Student: The target is a toxin from Gammaproteobacteria, and its site mixes greasy side chains with histidines and charges of both signs. How does a small helical binder cover the greasy parts while accommodating the polar ones?

The target sequence is: MRFNVSREALEDLRAIGRYTQKIWGAAQRRKYLNGLDERFRFLATNPLISPLRAEFSPPVRIHHHDSHLIVYLVEDTHITIIRVLHGSMDIEAHLDN

The starting binder, 66 residues long, is: MLEGLSKKEKIRELSKRGNRLFDMFMAVSRRAEREGATKASKRMKAKYLRLMKENYAVIDRVFKER

Predicted complex (target, then binder):
């Protein structure tokens, strides 16, 4: 199974890339983004690893990776990465429902 | 043990555990890719996947705590 990245998730990744490059330089940016790509591939091959969060509309799955949350949908032939959100602040926002 | 930790602290510790399990899974997977899968490497991958699934289920339950 393969993965797609939504427009919103691409924007999230660009922001992560700018931030990591500014703070830690190009080598660490590349390493971190490669780590995310590796995790996306893992999720595509193990799509049910994280529980379905039915309280959201549409229901999504949320997977913790380092300091980020990967929000994704499982579709017929692929997964779609819909957001890549920063850590603990975003978890509490999801609990408002 | 997670007893005595706040919700935020529990989620942080479980996320760290999830990352360690992922690293272990990936190490086995990369070695198997280089050297060929064995019954042992398949069992280890299945073990880490099970532990990871148990772990993210716990994170979900902690989200629902008051």
């Amino acid at each position: 199974m393969r993965f797609n990245v939504s427009r919103e998730a691409l924007e999230d990744l660009r922001a992560i890339g700018r931030y990591t490059q500014k703070i830690w330089g190009a080598a660490q940016r590349r390493k971190y983004l490669n780590g995310l790509d590796e995790r996306f591939r893992f999720l595509a091959t193990n799509p049910l690893i994280s529980p379905l969060r039915a309280e959201f509309s549409p229901p999504v799955r949320i997977h913790h990776h380092d300091s980020h949350l990967i929000v994704y949908l499982v579709e017929d032939t692929h997964i779609t990465i819909i957001r890549v959100l920063h850590g603990s602040m975003d978890i509490e926002a999801h609990l408002d429902n | 043990m997670l007893e005595g930790l706040s919700k935020k602290e529990k989620i942080r510790e479980l996320s760290k555990r999830g990352n360690r399990l992922f690293d272990m899974f990936m190490a086995v997977s990369r070695r198997a890719e280089r050297e060929g899968a064995t019954k042992a490497s398949k069992r280890m991958k299945a073990k880490y996947l099970r532990l990871m699934k148990e772990n993210y289920a716990v994170i979900d339950r902690v989200f629902k705590e008051r």

Tutor: Each mutant probes that by changing the binder, and is compared with the parent sequence, the best design so far. All structures and binding effects here are computed, not measured.

Student: Tighter or looser binding after changing serine 15 to alanine and phenylalanine 25 to arginine?

Tutor: Much looser, by prediction. In the parent's first helix, Ser15 rests on target His64 and Phe25 on target Phe42. The mutant has no reliable docked structure. A charge against Phe42 may be costly, but the two changes can't be separated.

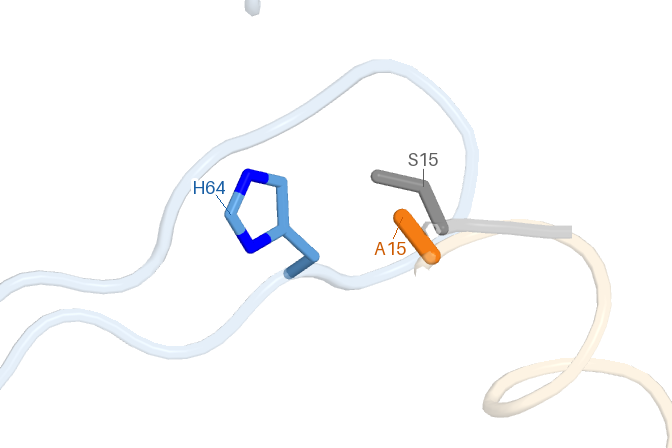
Serine 15 to alanine near target His64, with the old side chain gray, the new one orange and target residues blue. Each close-up shows one of several predicted models, with close polar atoms joined by dashes; a bond that most other predictions lack is treated as absent in the text.

Student: Do leucine 49 to phenylalanine and phenylalanine 63 to leucine improve or worsen binding?

Tutor: They worsen predicted binding greatly. Both sit in the second helix. Position 49 keeps target Asn46 but trades Phe42 for Ile49, while position 63 goes from lying against target Arg53 and Ile91 to grazing Arg53 and His64. Binder Tyr56 gains a hydrogen bond to target His63, apparently too little compensation.

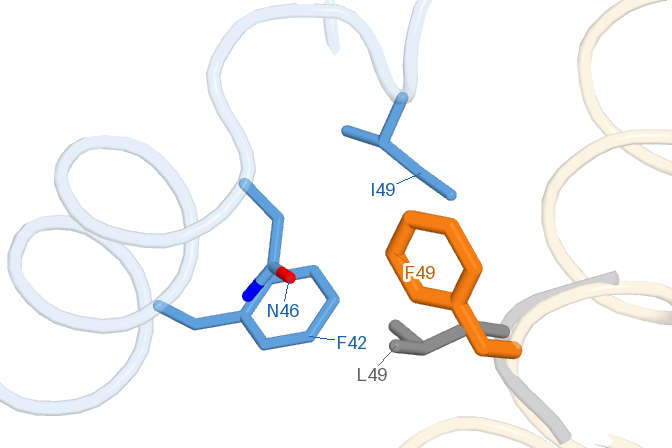
Leucine 49 to phenylalanine, with target Phe42, Asn46 and Ile49.

Student: Is binding better after phenylalanine 22 to methionine, or not?

Tutor: Not. It's predicted to be far worse. Phe22, in the first helix, lies against target Arg39 and Phe42, and with methionine the binder's placement becomes uncertain. Methionine is greasy too, so the flat ring probably matters.

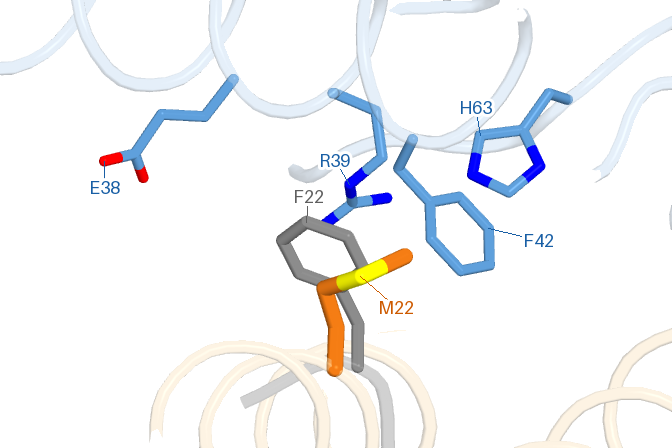
Phenylalanine 22 to methionine, with target Arg39 and Phe42.

Student: Do phenylalanine 22 to tyrosine and valine 62 to isoleucine reduce the binder's hold?

Tutor: No, the modelled hold becomes firmer, and this mutant becomes the parent. Tyr22 keeps a ring on target Arg39 and Phe42, and binder Tyr56 gains contact with target Ile49. Position 62 has no lasting target contact before or after. Neither change can take the credit alone.

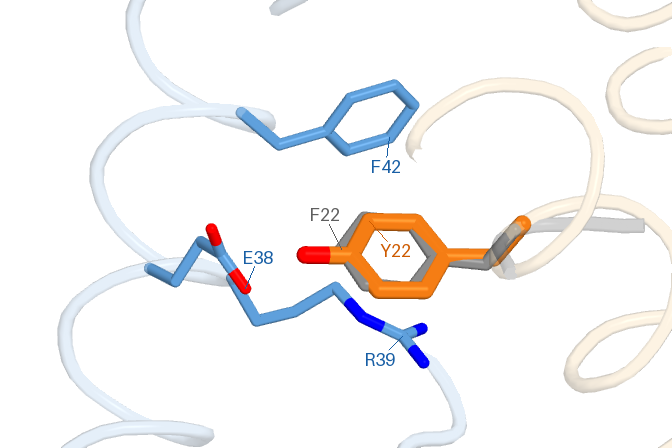
Phenylalanine 22 to tyrosine, with target Glu38, Arg39 and Phe42.

Student: Could phenylalanine 25 to tyrosine, aspartate 60 to glycine and phenylalanine 63 to methionine give a tighter hold?

Tutor: Yes, a tighter predicted hold, so all three carry forward. Tyr25 stays on target Phe42. Position 60 loses its salt bridge to target Arg53 and now only brushes that residue and Pro51. Met63 keeps target Arg53 but leaves Ile91, and binder Ser15 and Ile59 lose interactions with target His64. These losses don't explain the gain.

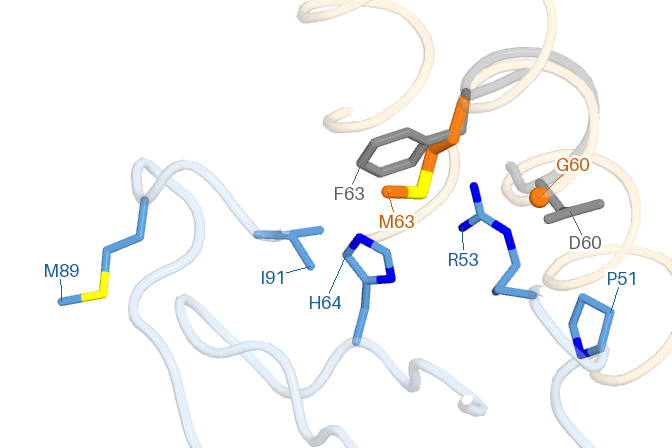
Phenylalanine 63 to methionine and aspartate 60 to glycine, with target Pro51, Arg53 and Ile91.

Student: I only want mutants that improve binding. Does tyrosine 22 to glutamate, with leucine 49 to valine and lysine 64 to phenylalanine, qualify?

Tutor: It doesn't; predicted binding falls sharply. The old side chains touch target Arg39 and Phe42, Phe42 and Asn46, and Glu55, respectively. The new contacts can't be trusted. Losing the ring at 22 is a plausible cause, though not an isolated one.

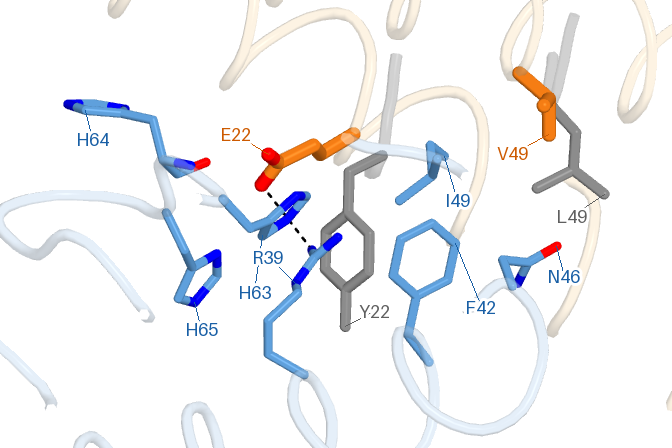
Tyrosine 22 to glutamate and leucine 49 to valine, with target Arg39, Phe42 and Asn46.

Student: Tighter or looser after lysine 64 to glutamate?

Tutor: Neither, really, in the prediction, so the parent stays. Lys64, near the end of the second helix, touches target Glu55, and glutamate puts like charges together there. Perhaps water screens them.

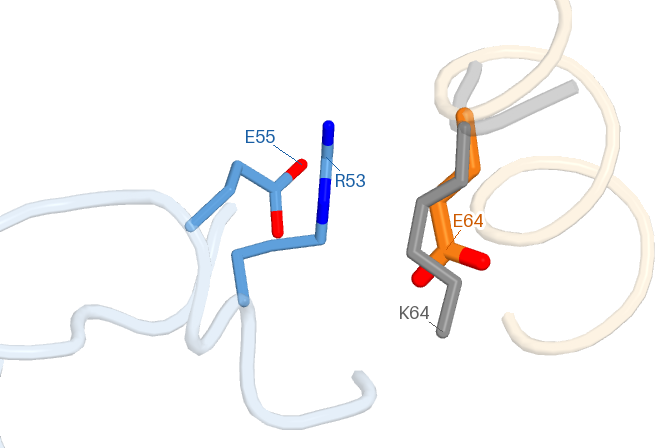
Lysine 64 to glutamate, with target Arg53 and Glu55.

Student: Does tyrosine 22 to glutamine improve or worsen binding?

Tutor: It worsens computed binding severely. The ring on target Arg39 and Phe42 is gone, and no dependable arrangement emerges. A flexible polar side chain seems no better a substitute than a flexible greasy one.

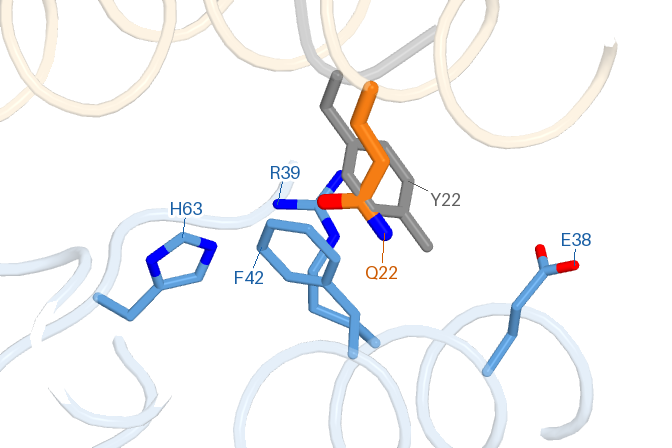
Tyrosine 22 to glutamine, with target Arg39, Phe42 and His63.

Student: Is binding better after glycine 60 to lysine?

Tutor: No, it's predicted to be worse. Gly60 skims target Pro51 and Arg53, whereas lysine presses on Pro51. Target Ile49 gains binder Lys53 as a partner but loses Met52. The added bulk, or positive charge near Arg53, may be unwelcome.

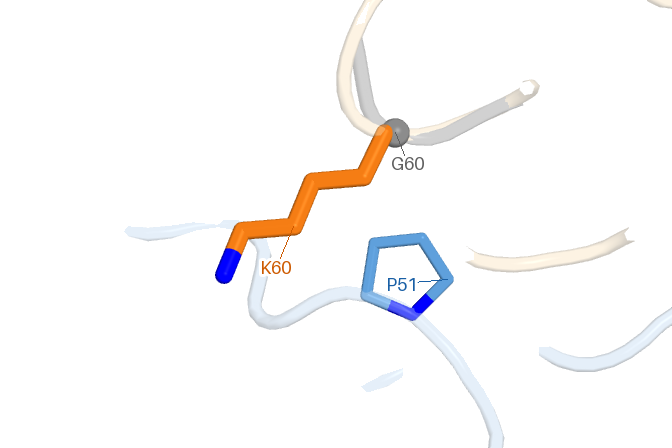
Glycine 60 to lysine beside target Pro51, with the old binder laid onto the new pose.

Student: Do asparagine 19 to threonine, arginine 30 to lysine and tyrosine 56 to histidine reduce the hold?

Tutor: Yes, the modelled hold is reduced. Position 19 swaps a hydrogen bond to target Arg39 for one to the backbone of Asp66, while Lys30 preserves the salt bridge to target Glu38. His56 leaves target Ile49 for Ser50 and hydrogen-bonds to His63 and the His64 backbone. Binder Ser15 and Ile59 also regain target His64, so extra contacts alone evidently aren't enough.

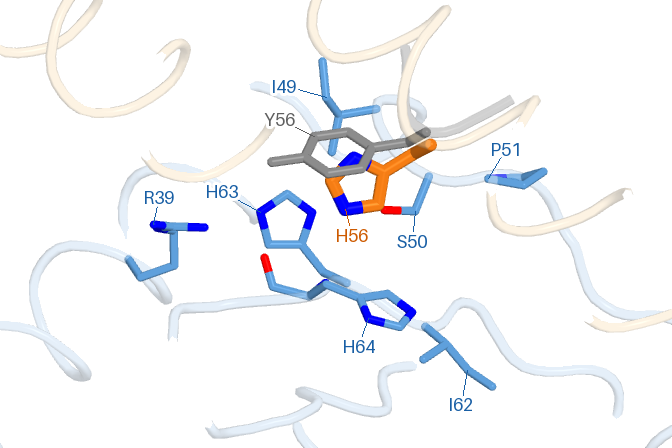
Tyrosine 56 to histidine, with target Ile49, Ser50, His63 and His64.

Student: Could asparagine 19 to aspartate tighten the hold?

Tutor: Yes, it's predicted to, and this is the new parent. The hydrogen bond from this first-helix position to target Arg39 becomes a salt bridge, and Asp19 also bonds to the backbone of target Asp66. Pairing with the arginine, at almost unchanged size, probably outweighs repulsion from Asp66's side chain.

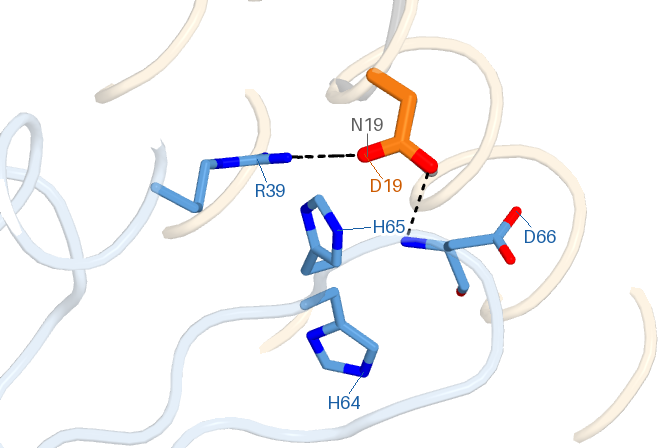
Asparagine 19 to aspartate, with target Arg39 and Asp66.

Student: Does tyrosine 22 to glutamate, with lysine 53 to arginine, qualify as an improvement?

Tutor: It doesn't; computed binding drops steeply. Glu22 still touches target Arg39 and Phe42, adding a salt bridge to Arg39 and a hydrogen bond to His63. Position 53 stays on target Ile49, while binder Leu49 loses target Asn46. Although two things change, this fits the pattern that every mutant lacking a ring at 22 fares badly.

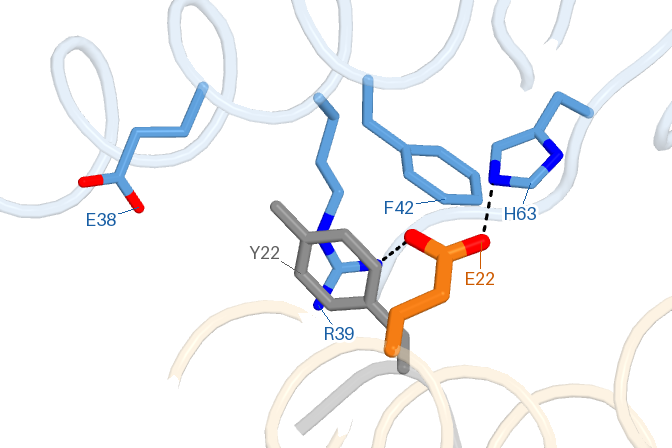
Tyrosine 22 to glutamate, with target Arg39, Phe42 and His63.

Student: Tighter or looser after methionine 63 to asparagine?

Tutor: Neither; predicted binding is about level, and Met63 stays. Both side chains rest on target Arg53, which suggests this spot needn't be greasy.

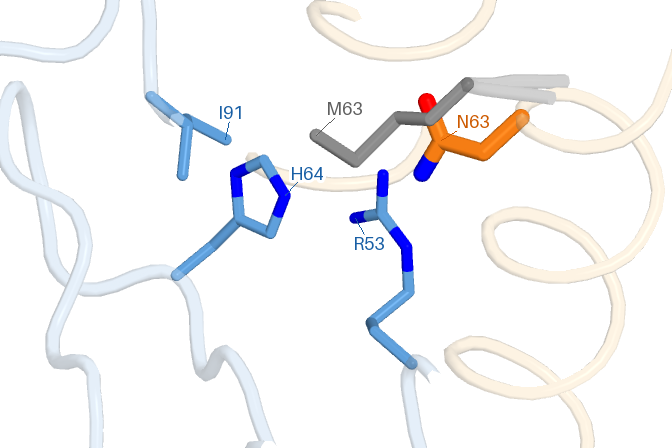
Methionine 63 to asparagine, with target Arg53, His64 and Ile91.

Student: Does methionine 52 to threonine improve or worsen binding?

Tutor: It worsens it in the model. Met52 reaches from the second helix onto target Phe42 and Ile49, and threonine hardly meets either. Binder Leu49 also loses target Asn46, though Met63 picks up target Pro51. The greasy patch probably needs the longer side chain.

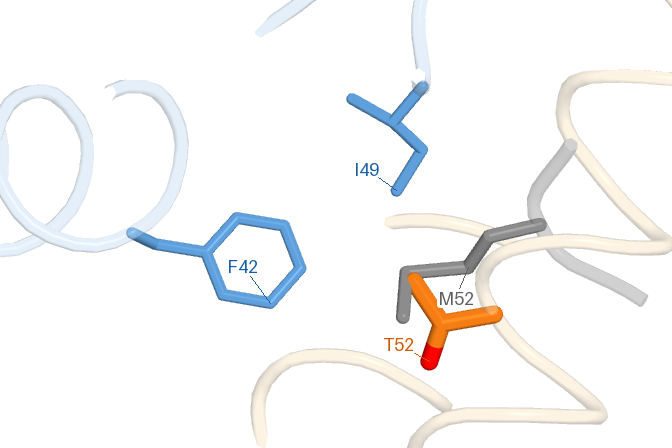
Methionine 52 to threonine, with target Phe42 and Ile49.

Student: Is binding better after tyrosine 25 to phenylalanine, tyrosine 56 to glutamate and methionine 63 to phenylalanine?

Tutor: No, it's expected to be worse. Phe25 stays on target Phe42, and Phe63 adds target Ile91 to its Arg53 contact. Glu56 abandons target Ile49 and His63 to hydrogen-bond with Ser50. Losing that ring may be the cost, but the other changes could contribute.

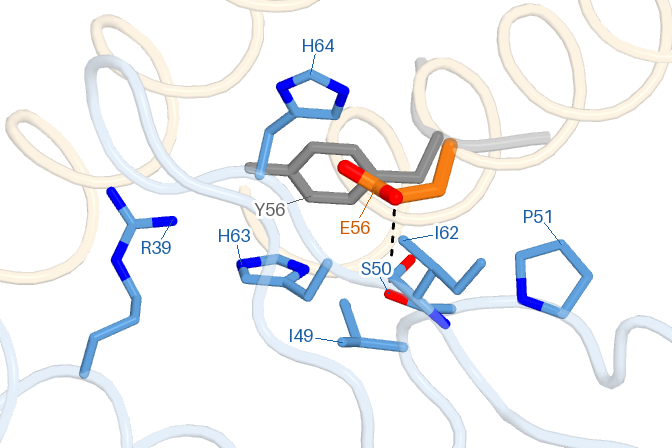
Tyrosine 56 to glutamate, with target Ile49, Ser50 and His63.

Student: Do serine 15 to asparagine and aspartate 19 to glutamate reduce the hold?

Tutor: Yes, the predicted hold weakens. Asn15 adds a hydrogen bond to target His64, and Glu19 keeps both the salt bridge to target Arg39 and the bond to Asp66's backbone. The contacts don't account for the decline.

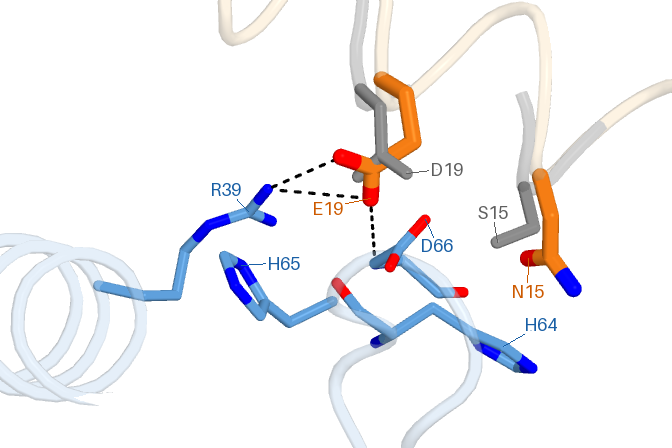
Aspartate 19 to glutamate and serine 15 to asparagine, with target Arg39, His64 and Asp66.

Student: Could isoleucine 11 to tyrosine and methionine 63 to proline give a tighter hold?

Tutor: No, a looser one is predicted. Ile11 only grazes target His64, while Tyr11 hydrogen-bonds to it and reaches target Met89. But Pro63 loses target Arg53, and binder Lys64 ends up near that like charge. Proline may distort the helix, masking any benefit from Tyr11.

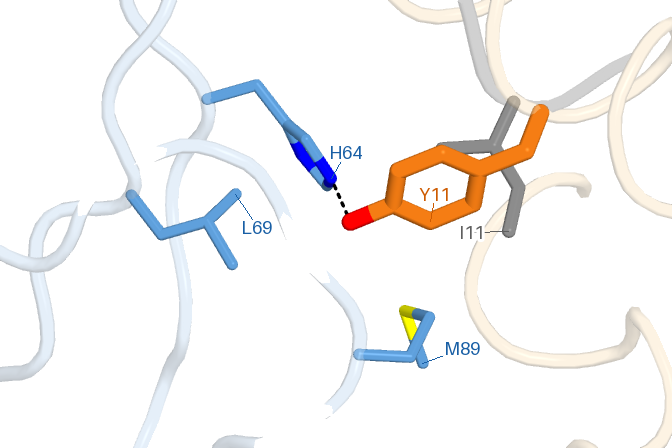
Isoleucine 11 to tyrosine, with target His64, Leu69 and Met89.

Student: Which design comes out best overall?

Tutor: The parent carrying Asp19, Tyr22, Tyr25, Gly60, Ile62 and Met63. It's predicted to bind far better than the start, with a confidently modelled interface.

Its sequence is: MLEGLSKKEKIRELSKRGDRLYDMYMAVSRRAEREGATKASKRMKAKYLRLMKENYAVIGRIMKER

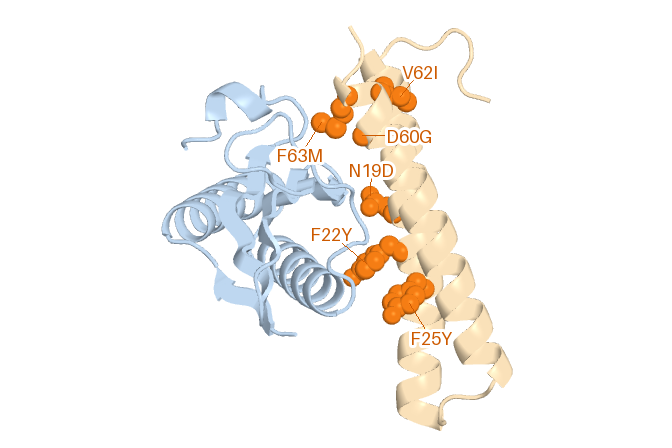
The whole final complex, with the target pale blue, the binder pale orange and side chains that differ from the start as orange spheres.

Student: So what does this target want from a binder?

Tutor: The predictions favor an aromatic ring at binder position 22, against target Arg39 and Phe42. Around it, Tyr25, Leu49 and the long, greasy Met52 cover Phe42, while Tyr56 spans target Ile49 and His63. Of these surrounding positions, only 52 is changed alone, so the others are less certain.

For charges, they favor aspartate at 19 facing target Arg39, and the best design keeps Arg30 paired with target Glu38. Position 60 does better with glycine than lysine, while 63 tolerates asparagine and 64 glutamate.

They argue against shortening 52, placing proline in the second helix, and above all trading the ring at 22 for a flexible side chain, even one that makes a salt bridge.